# A nanobody at the strands and loops of SecB

A histidine on a beta strand lies at the heart of this site, surrounded by nonpolar and charged side chains. It belongs to the target, the preprotein translocase subunit SecB from an unclassified Treponema.

Target sequence: MNNEYTEFVKAIELSAVNLVESHEKVFFTPSDAQLDKVKIDTEHAYNKDDPINQDSTLLNHHKYKFTFSVDDKTYFVAEYIVFIAFTIKDKETVERLLKIEEIKQMFINKQIDRLVWSYLRGIVMDAFNKHSLRPIPLPLLC

Starting nanobody: QVQLQESGGGLVQPGGSLRLSCAASGTNFRISGLGWYRQAPGKERELVASIYGVGNTNYAESVEGRFTISRDNVKNTLYLQMNSLKPEDTAMYYCRDLFDGSWGQGTQVTVSS

Here is the predicted structure of the unmutated complex.
Amino acid sequence: MNNEYTEFVKAIELSAVNLVESHEKVFFTPSDAQLDKVKIDTEHAYNKDDPINQDSTLLNHHKYKFTFSVDDKTYFVAEYIVFIAFTIKDKETVERLLKIEEIKQMFINKQIDRLVWSYLRGIVMDAFNKHSLRPIPLPLLC
Amino acid sequence: QVQLQESGGGLVQPGGSLRLSCAASGTNFRISGLGWYRQAPGKERELVASIYGVGNTNYAESVEGRFTISRDNVKNTLYLQMNSLKPEDTAMYYCRDLFDGSWGQGTQVTVSS
């Protein structure tokens, strides 16, 4: 399975990570003392019928909602739709291996989720700055 | 929970037009992914068109240039404008929330002389 996953990854190349839509809302500005105990809630969904919607390209859309709270009160919400795409370099290999559910899940978990998360970490930092809030970085993925 | 209801199907002659509507509730319509699918008898459901956010659209090759997907955020309604209809477009048409995976009940489109 690891050798087949490596073969799959070599058959593709990342071609796009784009922000499709964003909505951000500030409810109030917390004190500096409150910011020591920020709680982050994350909601994530992706189109389960992806990845292939176009010839020679694997496409995915991901929706994230981040809710930032202090003292059980929401002070900032940020929602995003991200588009991620991969150019297919070896169509026969991709068609064969993507039918294997374990390979598909490894691709989602090891490549797609991590690339989108890293991209959104930057977007979220900019969102805090745009709204004059003290930035709170997204946590590491386990 | 997202709830979806299609309307606007019917019988139409080849070359004619129809506009399908899908009323959506229970979703943040502005930050959503929505699609139209169709299923002809004996065939699997296929994606016809999708829209993410306010204007990121994609179309199946067989309908590109003839069909237009759009949305009205005030009415929380998804539309499919179908022009230059062909007998091959005959199918049950479904709307879907692409993130939630919820389906509507469907509306029949029949293109026949």

Every structure and binding effect described here is predicted by computation rather than measured. Numbering is sequential along each chain and follows no antibody scheme. All mutations are in the binder, and each variant is compared with its parent, the best design so far.

## CDR2 and its neighbours

Problem: True or false: relative to the parent, G53N+N56V would favor binding.

Solution: False; it is predicted to disfavor binding. In the parent's CDR2, G53 grazes target E21 and I81, while N56 rests against target V20. The variant has no reliable bound model. Adding a side chain to glycine may crowd or strain the loop, though N56V could also contribute. The parent stays.

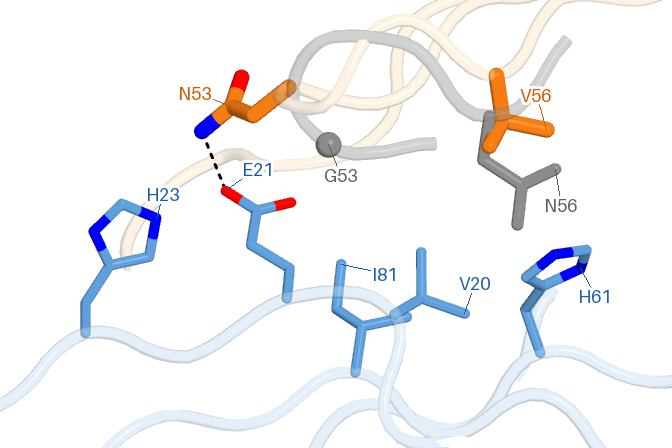
G53N+N56V near target V20, E21 and I81, with old side chains gray, new ones orange and target residues blue. The close-ups each come from a single predicted structure, whose polar contacts are dashed; some don't hold up in repeat predictions, and the text doesn't count them.

Problem: Does S32V+Y52D sacrifice binding strength?

Solution: Yes, predicted strength falls sharply. Binder Y52 hydrogen-bonds to target N47 and lies against target H61 and I81, whereas S32 in CDR1 only brushes that isoleucine. The variant cannot be placed with confidence. Exchanging a broad ring for a short, charged side chain plausibly costs that packing, and the pair is dropped.

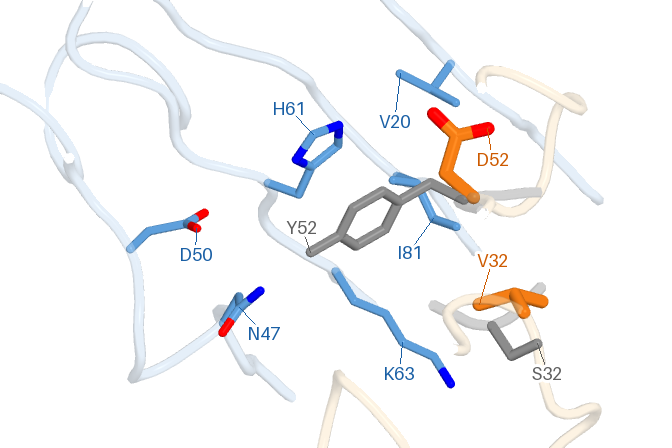
S32V+Y52D laid onto the parent's pose, near target N47, H61 and I81.

Problem: Does N58F+L98T impair binding to SecB?

Solution: Yes, modelled binding is impaired. At CDR2 position 58, a hydrogen bond to target Q54 gives way to packing against target Q54, L59, H61 and F83. In CDR3, L98 hardly reaches target Y46 and N47, while T98 hydrogen-bonds to target N47 and, backbone to backbone, to target K48. Binder Y37 and R96 also gain packing against target D49 and K48, respectively. These richer contacts do not explain the loss, and neither mutation is kept.

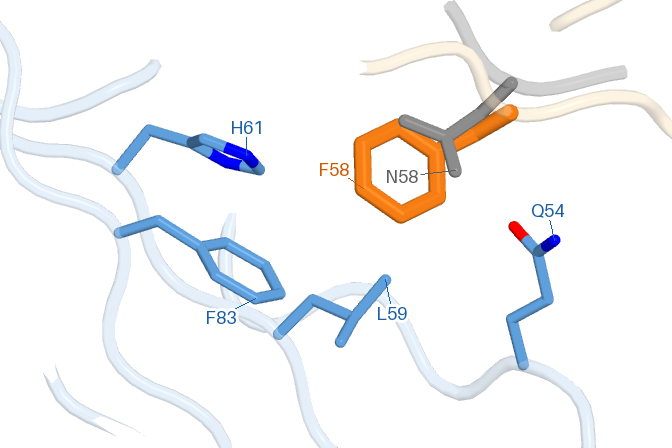
N58F beside target Q54, L59, H61 and F83.

## CDR1 and the span across to CDR3

Problem: Is the N28R+Y52T variant a stronger or weaker binder than the parent?

Solution: Much weaker, by prediction. The parent's N28, in CDR1, hydrogen-bonds to target E79. Arginine could in principle pair with that glutamate, but no dependable complex emerges to show it. Threonine is probably too short to replace binder Y52 against target H61 and I81. The parent is retained.

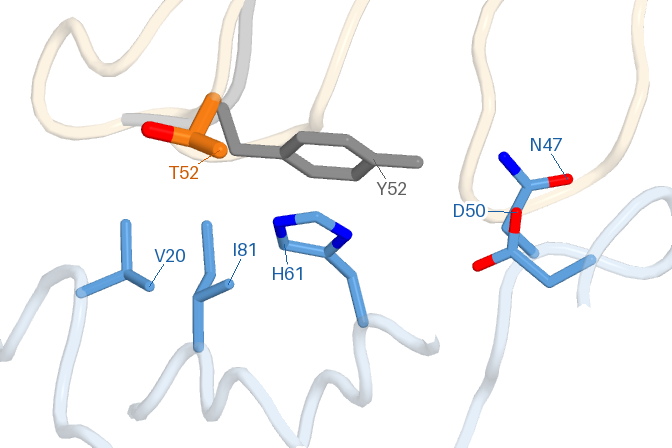
Y52T superimposed on the parent's pose, with target N47, H61 and I81.

Problem: Does I31L+L98N leave binding affinity intact?

Solution: No, predicted affinity actually increases. In CDR1, L31 keeps isoleucine's contacts with target E21, H23 and E79 and its backbone hydrogen bond to target K63, but gives up target S22, Y80 and I81. In CDR3, N98 settles against target N47, which leucine only skims. Binder R96 gains a hydrogen bond to that same asparagine, while framework Y37 loses its bond to target D49.

A polar residue at 98 may suit this polar target loop, although the earlier variant containing T98 shows that polarity is no guarantee. Neither mutation can be credited alone, and both pass into the new parent.

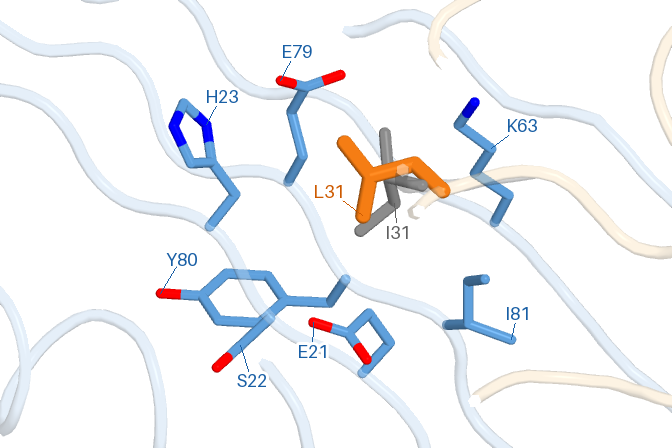
I31L among target E21, H23, K63 and E79.

Problem: True or false: N58T+F99D would favor binding relative to this parent.

Solution: False; it is expected to disfavor binding strongly. Binder N58 now leans on target L59, and F99 in CDR3 nestles among target A45, Y46, H61, H62, K63 and I81. No convincing bound arrangement is found for the variant. Aspartate likely covers too little of that surface, and its charge is costly to shield from water. Both mutations are discarded.

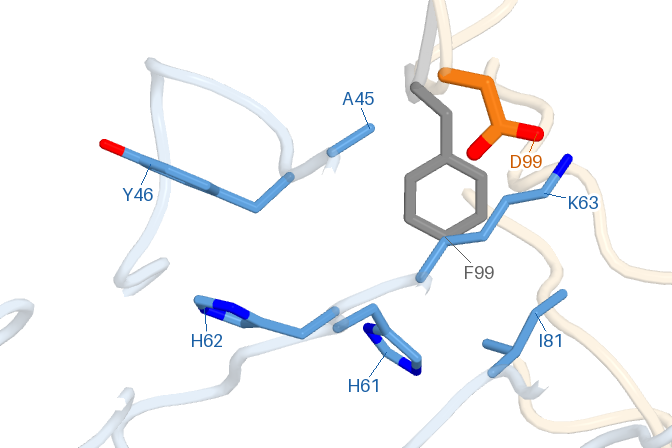
F99D laid onto the parent's pose, amid target A45, Y46, H61 and K63.

Problem: Does S32H+G53F sacrifice binding strength?

Solution: Yes, the computed loss is large. Both small binder residues make only glancing contact, S32 with target I81 and G53 with target V20 and E21. The variant's placement is uncertain. A light contact need not mean spare room, and the new rings may simply not fit. The parent stands.

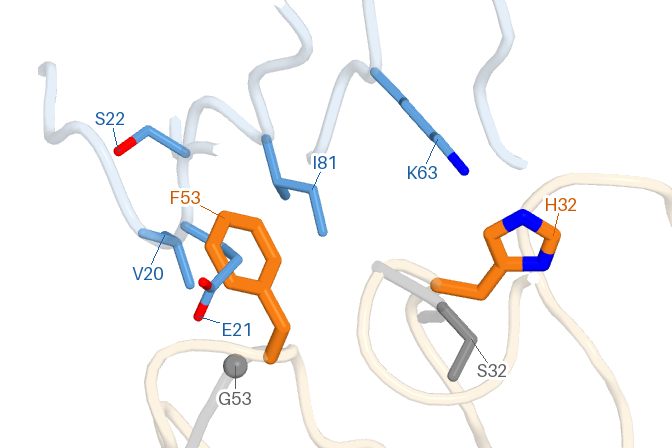
S32H+G53F overlaid on the parent's pose, near target V20, E21 and I81.

Problem: Does R30K+L31M impair binding to the target?

Solution: No, it improves predicted binding. Binder position 30 stays peripheral, with arginine grazing target E21 and lysine grazing target E21 and H23. Binder M31 retains leucine's packing and the backbone hydrogen bond to target K63, and recovers target S22, Y80 and I81.

Flexible methionine may mould itself better to these strands. However, the original isoleucine reaches the same residues, and R30K may share the credit. This variant becomes the parent.

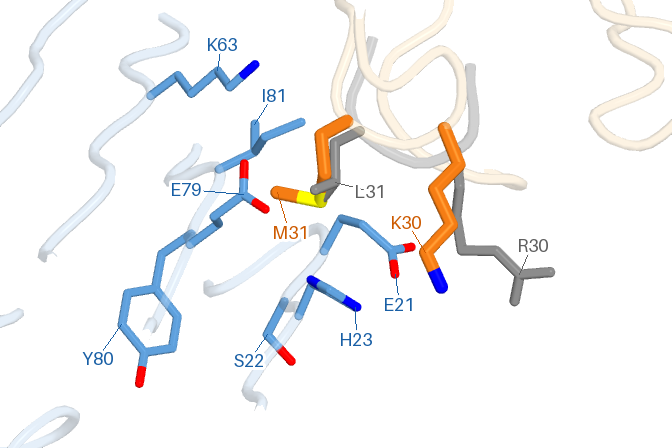
R30K+L31M with target E21, S22, H23, E79, Y80 and I81.

Problem: Is M31L+G53L a stronger or weaker binder than its parent?

Solution: Far weaker in the prediction. The binder gives up M31, which spans target E21 to H23 and E79 to I81, and adds bulk where G53 skims target V20 and E21. No trustworthy complex results. Since an earlier parent accommodates L31, G53L is the likelier cause of so large a drop. The parent keeps M31 and G53.

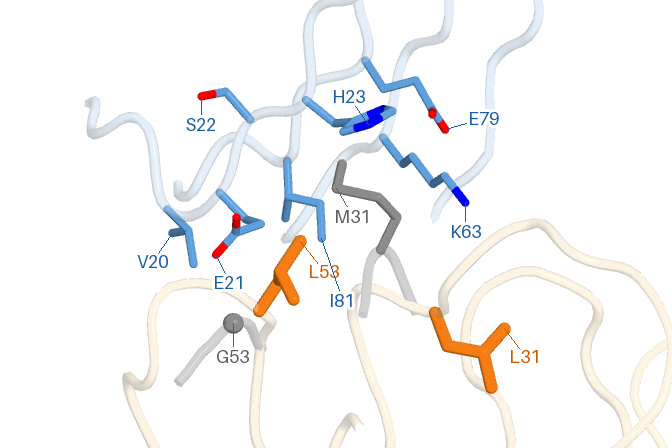
M31L+G53L laid onto the parent's pose, beside target V20, E21, H23 and E79.

## The surface around target H61

Problem: Does Y52G+Y59V leave affinity intact?

Solution: No, computed affinity drops steeply. In this parent's CDR2, Y52 rests on target H61, and Y59 scarcely meets target Q54. The variant's contacts cannot be assigned reliably. Glycine removes the side chain facing the histidine and may loosen the loop, making Y52G the more plausible cause. Neither mutation carries forward.

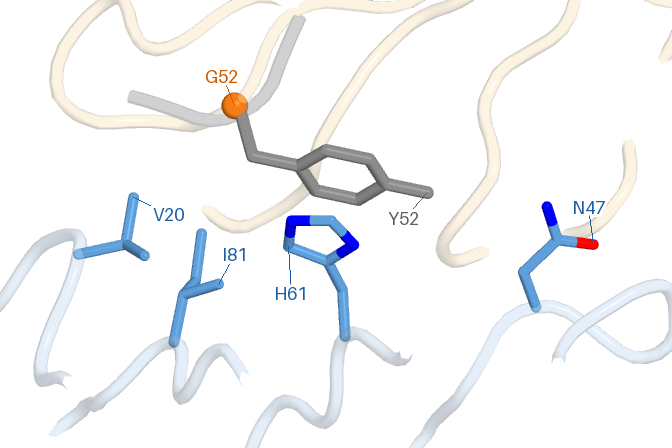
Y52G superimposed on the parent's pose, near target V20, N47 and H61.

Problem: True or false: compared with the parent, S32T+Y52E would favor binding.

Solution: False; predicted binding is much poorer. Binder S32 lies just within reach of target I81, and binder Y52 meets target H61, but the variant yields no dependable model. Glutamate is longer than the aspartate tried earlier, yet still lacks the flat face that the histidine appears to favor. The parent is unchanged.

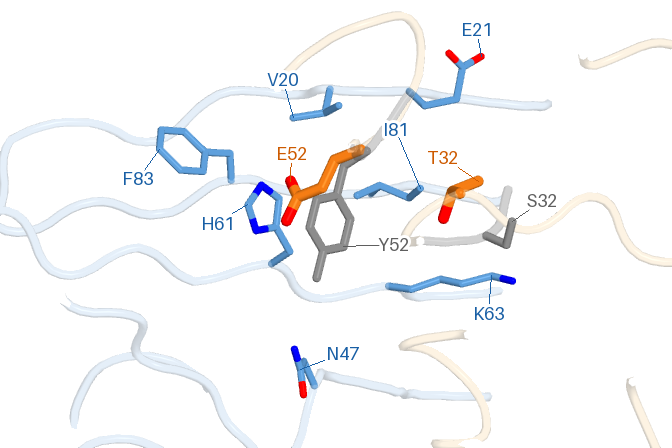
S32T+Y52E overlaid on the parent's pose, with target N47, H61 and I81.

Problem: Does Y52L+N56R sacrifice binding strength?

Solution: Yes, a great deal of modelled strength is lost. Alongside binder Y52, N56 now hydrogen-bonds to target H61 while contacting target V20. Where the replacements sit is unclear. Leucine may be a poor substitute for a ring, and arginine may be too long for asparagine's place. The two effects cannot be separated, and the pair is set aside.

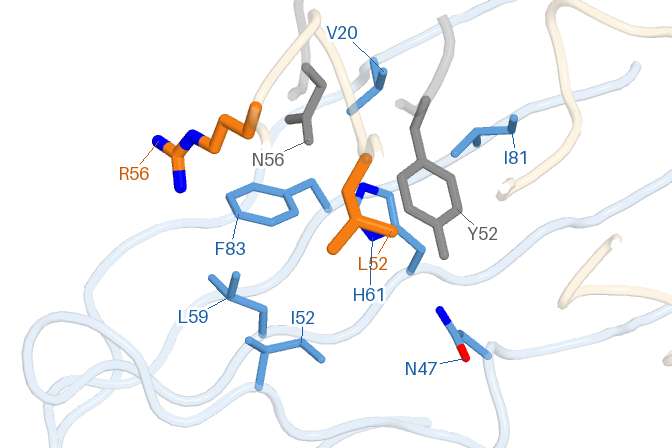
Y52L+N56R near target V20, L59, H61 and I81.

Problem: Does N56S+F99Y impair binding?

Solution: Yes, binding is predicted to suffer. Binder S56 preserves the contact with target V20 and the hydrogen bond to target H61, and adds packing against that histidine. Binder Y99 keeps target A45, Y46, K63 and I81 but loses target H61 and H62, while framework Y37 regains its hydrogen bond to target D49. The added hydroxyl at 99 may shift the ring unfavorably, though serine could also matter. The parent stays.

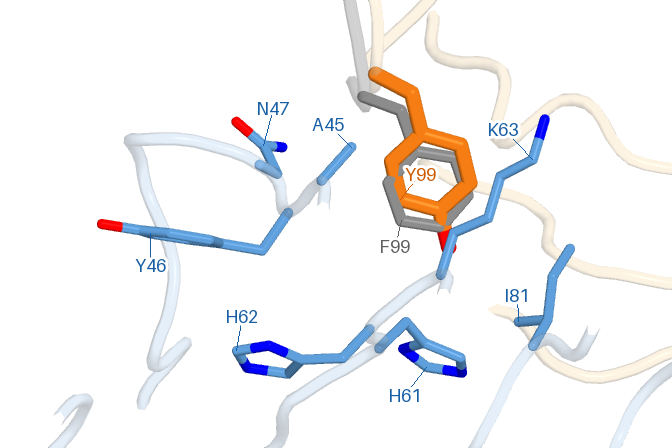
F99Y among target A45, Y46, H61, H62, K63 and I81.

Problem: Does N28S+F99I make a stronger or weaker binder than the parent?

Solution: A much weaker one is predicted. Binder N28 now only brushes target H23 and E79, whereas binder F99 covers the broad patch around target Y46 and H61. The variant has no well-defined placement. Branched isoleucine probably cannot reproduce the ring's fit, suggesting that shape matters as well as nonpolar character. The variant is not adopted.

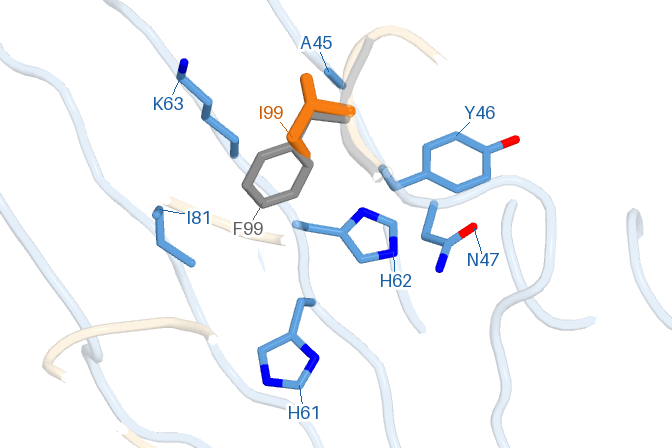
F99I laid onto the parent's pose, beside target Y46, H61, K63 and I81.

Problem: Does Y52L+Y59I leave the binder's affinity intact?

Solution: No, expected affinity falls a long way. The parent's Y52 lies against target H61, and its Y59 makes only marginal contact with target Q54. No reliable complex is obtained. Leucine at 52 now fares badly with different partner mutations, which strengthens the case for tyrosine without isolating it. The parent is kept.

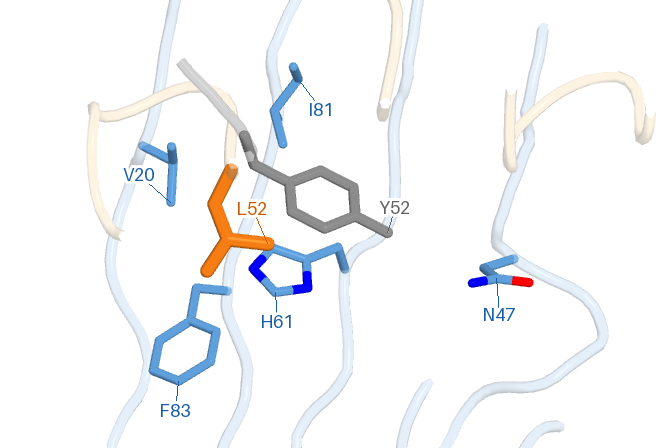
Y52L overlaid on the parent's pose, near target V20, H61 and I81.

## The interface as a whole

The best design carries R30K+I31M+L98N relative to the start and is predicted to bind far better. Its interface is modelled with moderate confidence.

Final sequence: QVQLQESGGGLVQPGGSLRLSCAASGTNFKMSGLGWYRQAPGKERELVASIYGVGNTNYAESVEGRFTISRDNVKNTLYLQMNSLKPEDTAMYYCRDNFDGSWGQGTQVTVSS

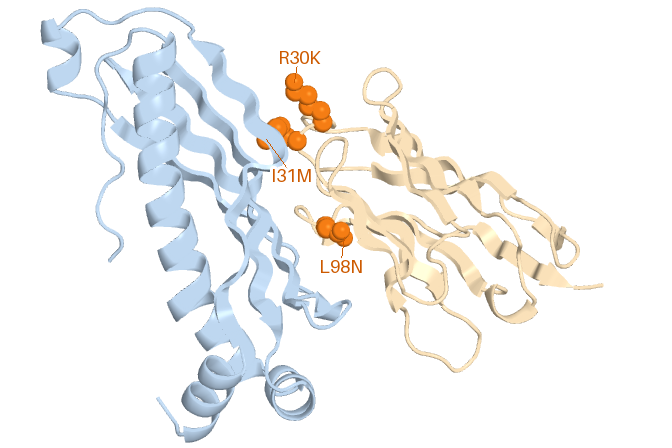
The whole final complex, with the target pale blue, the binder pale orange and side chains that differ from the start as orange spheres.

The predictions favor a flexible nonpolar side chain at binder position 31, with methionine spanning the target strands around E21 and E79 and lysine beside it at binder position 30. They also favor keeping binder Y52 and F99, whose rings meet target H61, and glycine at binder position 53. Polar residues complete the favored interface: binder N56 hydrogen-bonds to target H61, binder N58 rests on target L59, and binder N98 and R96 meet target N47, with the arginine also forming a salt bridge to target D49.

Because the mutations come in pairs, these preferences are inferences. The predictions argue against added bulk at binder positions 32 and 53, against small, acidic or aliphatic replacements at 52, and against exchanging phenylalanine at 99, even for tyrosine.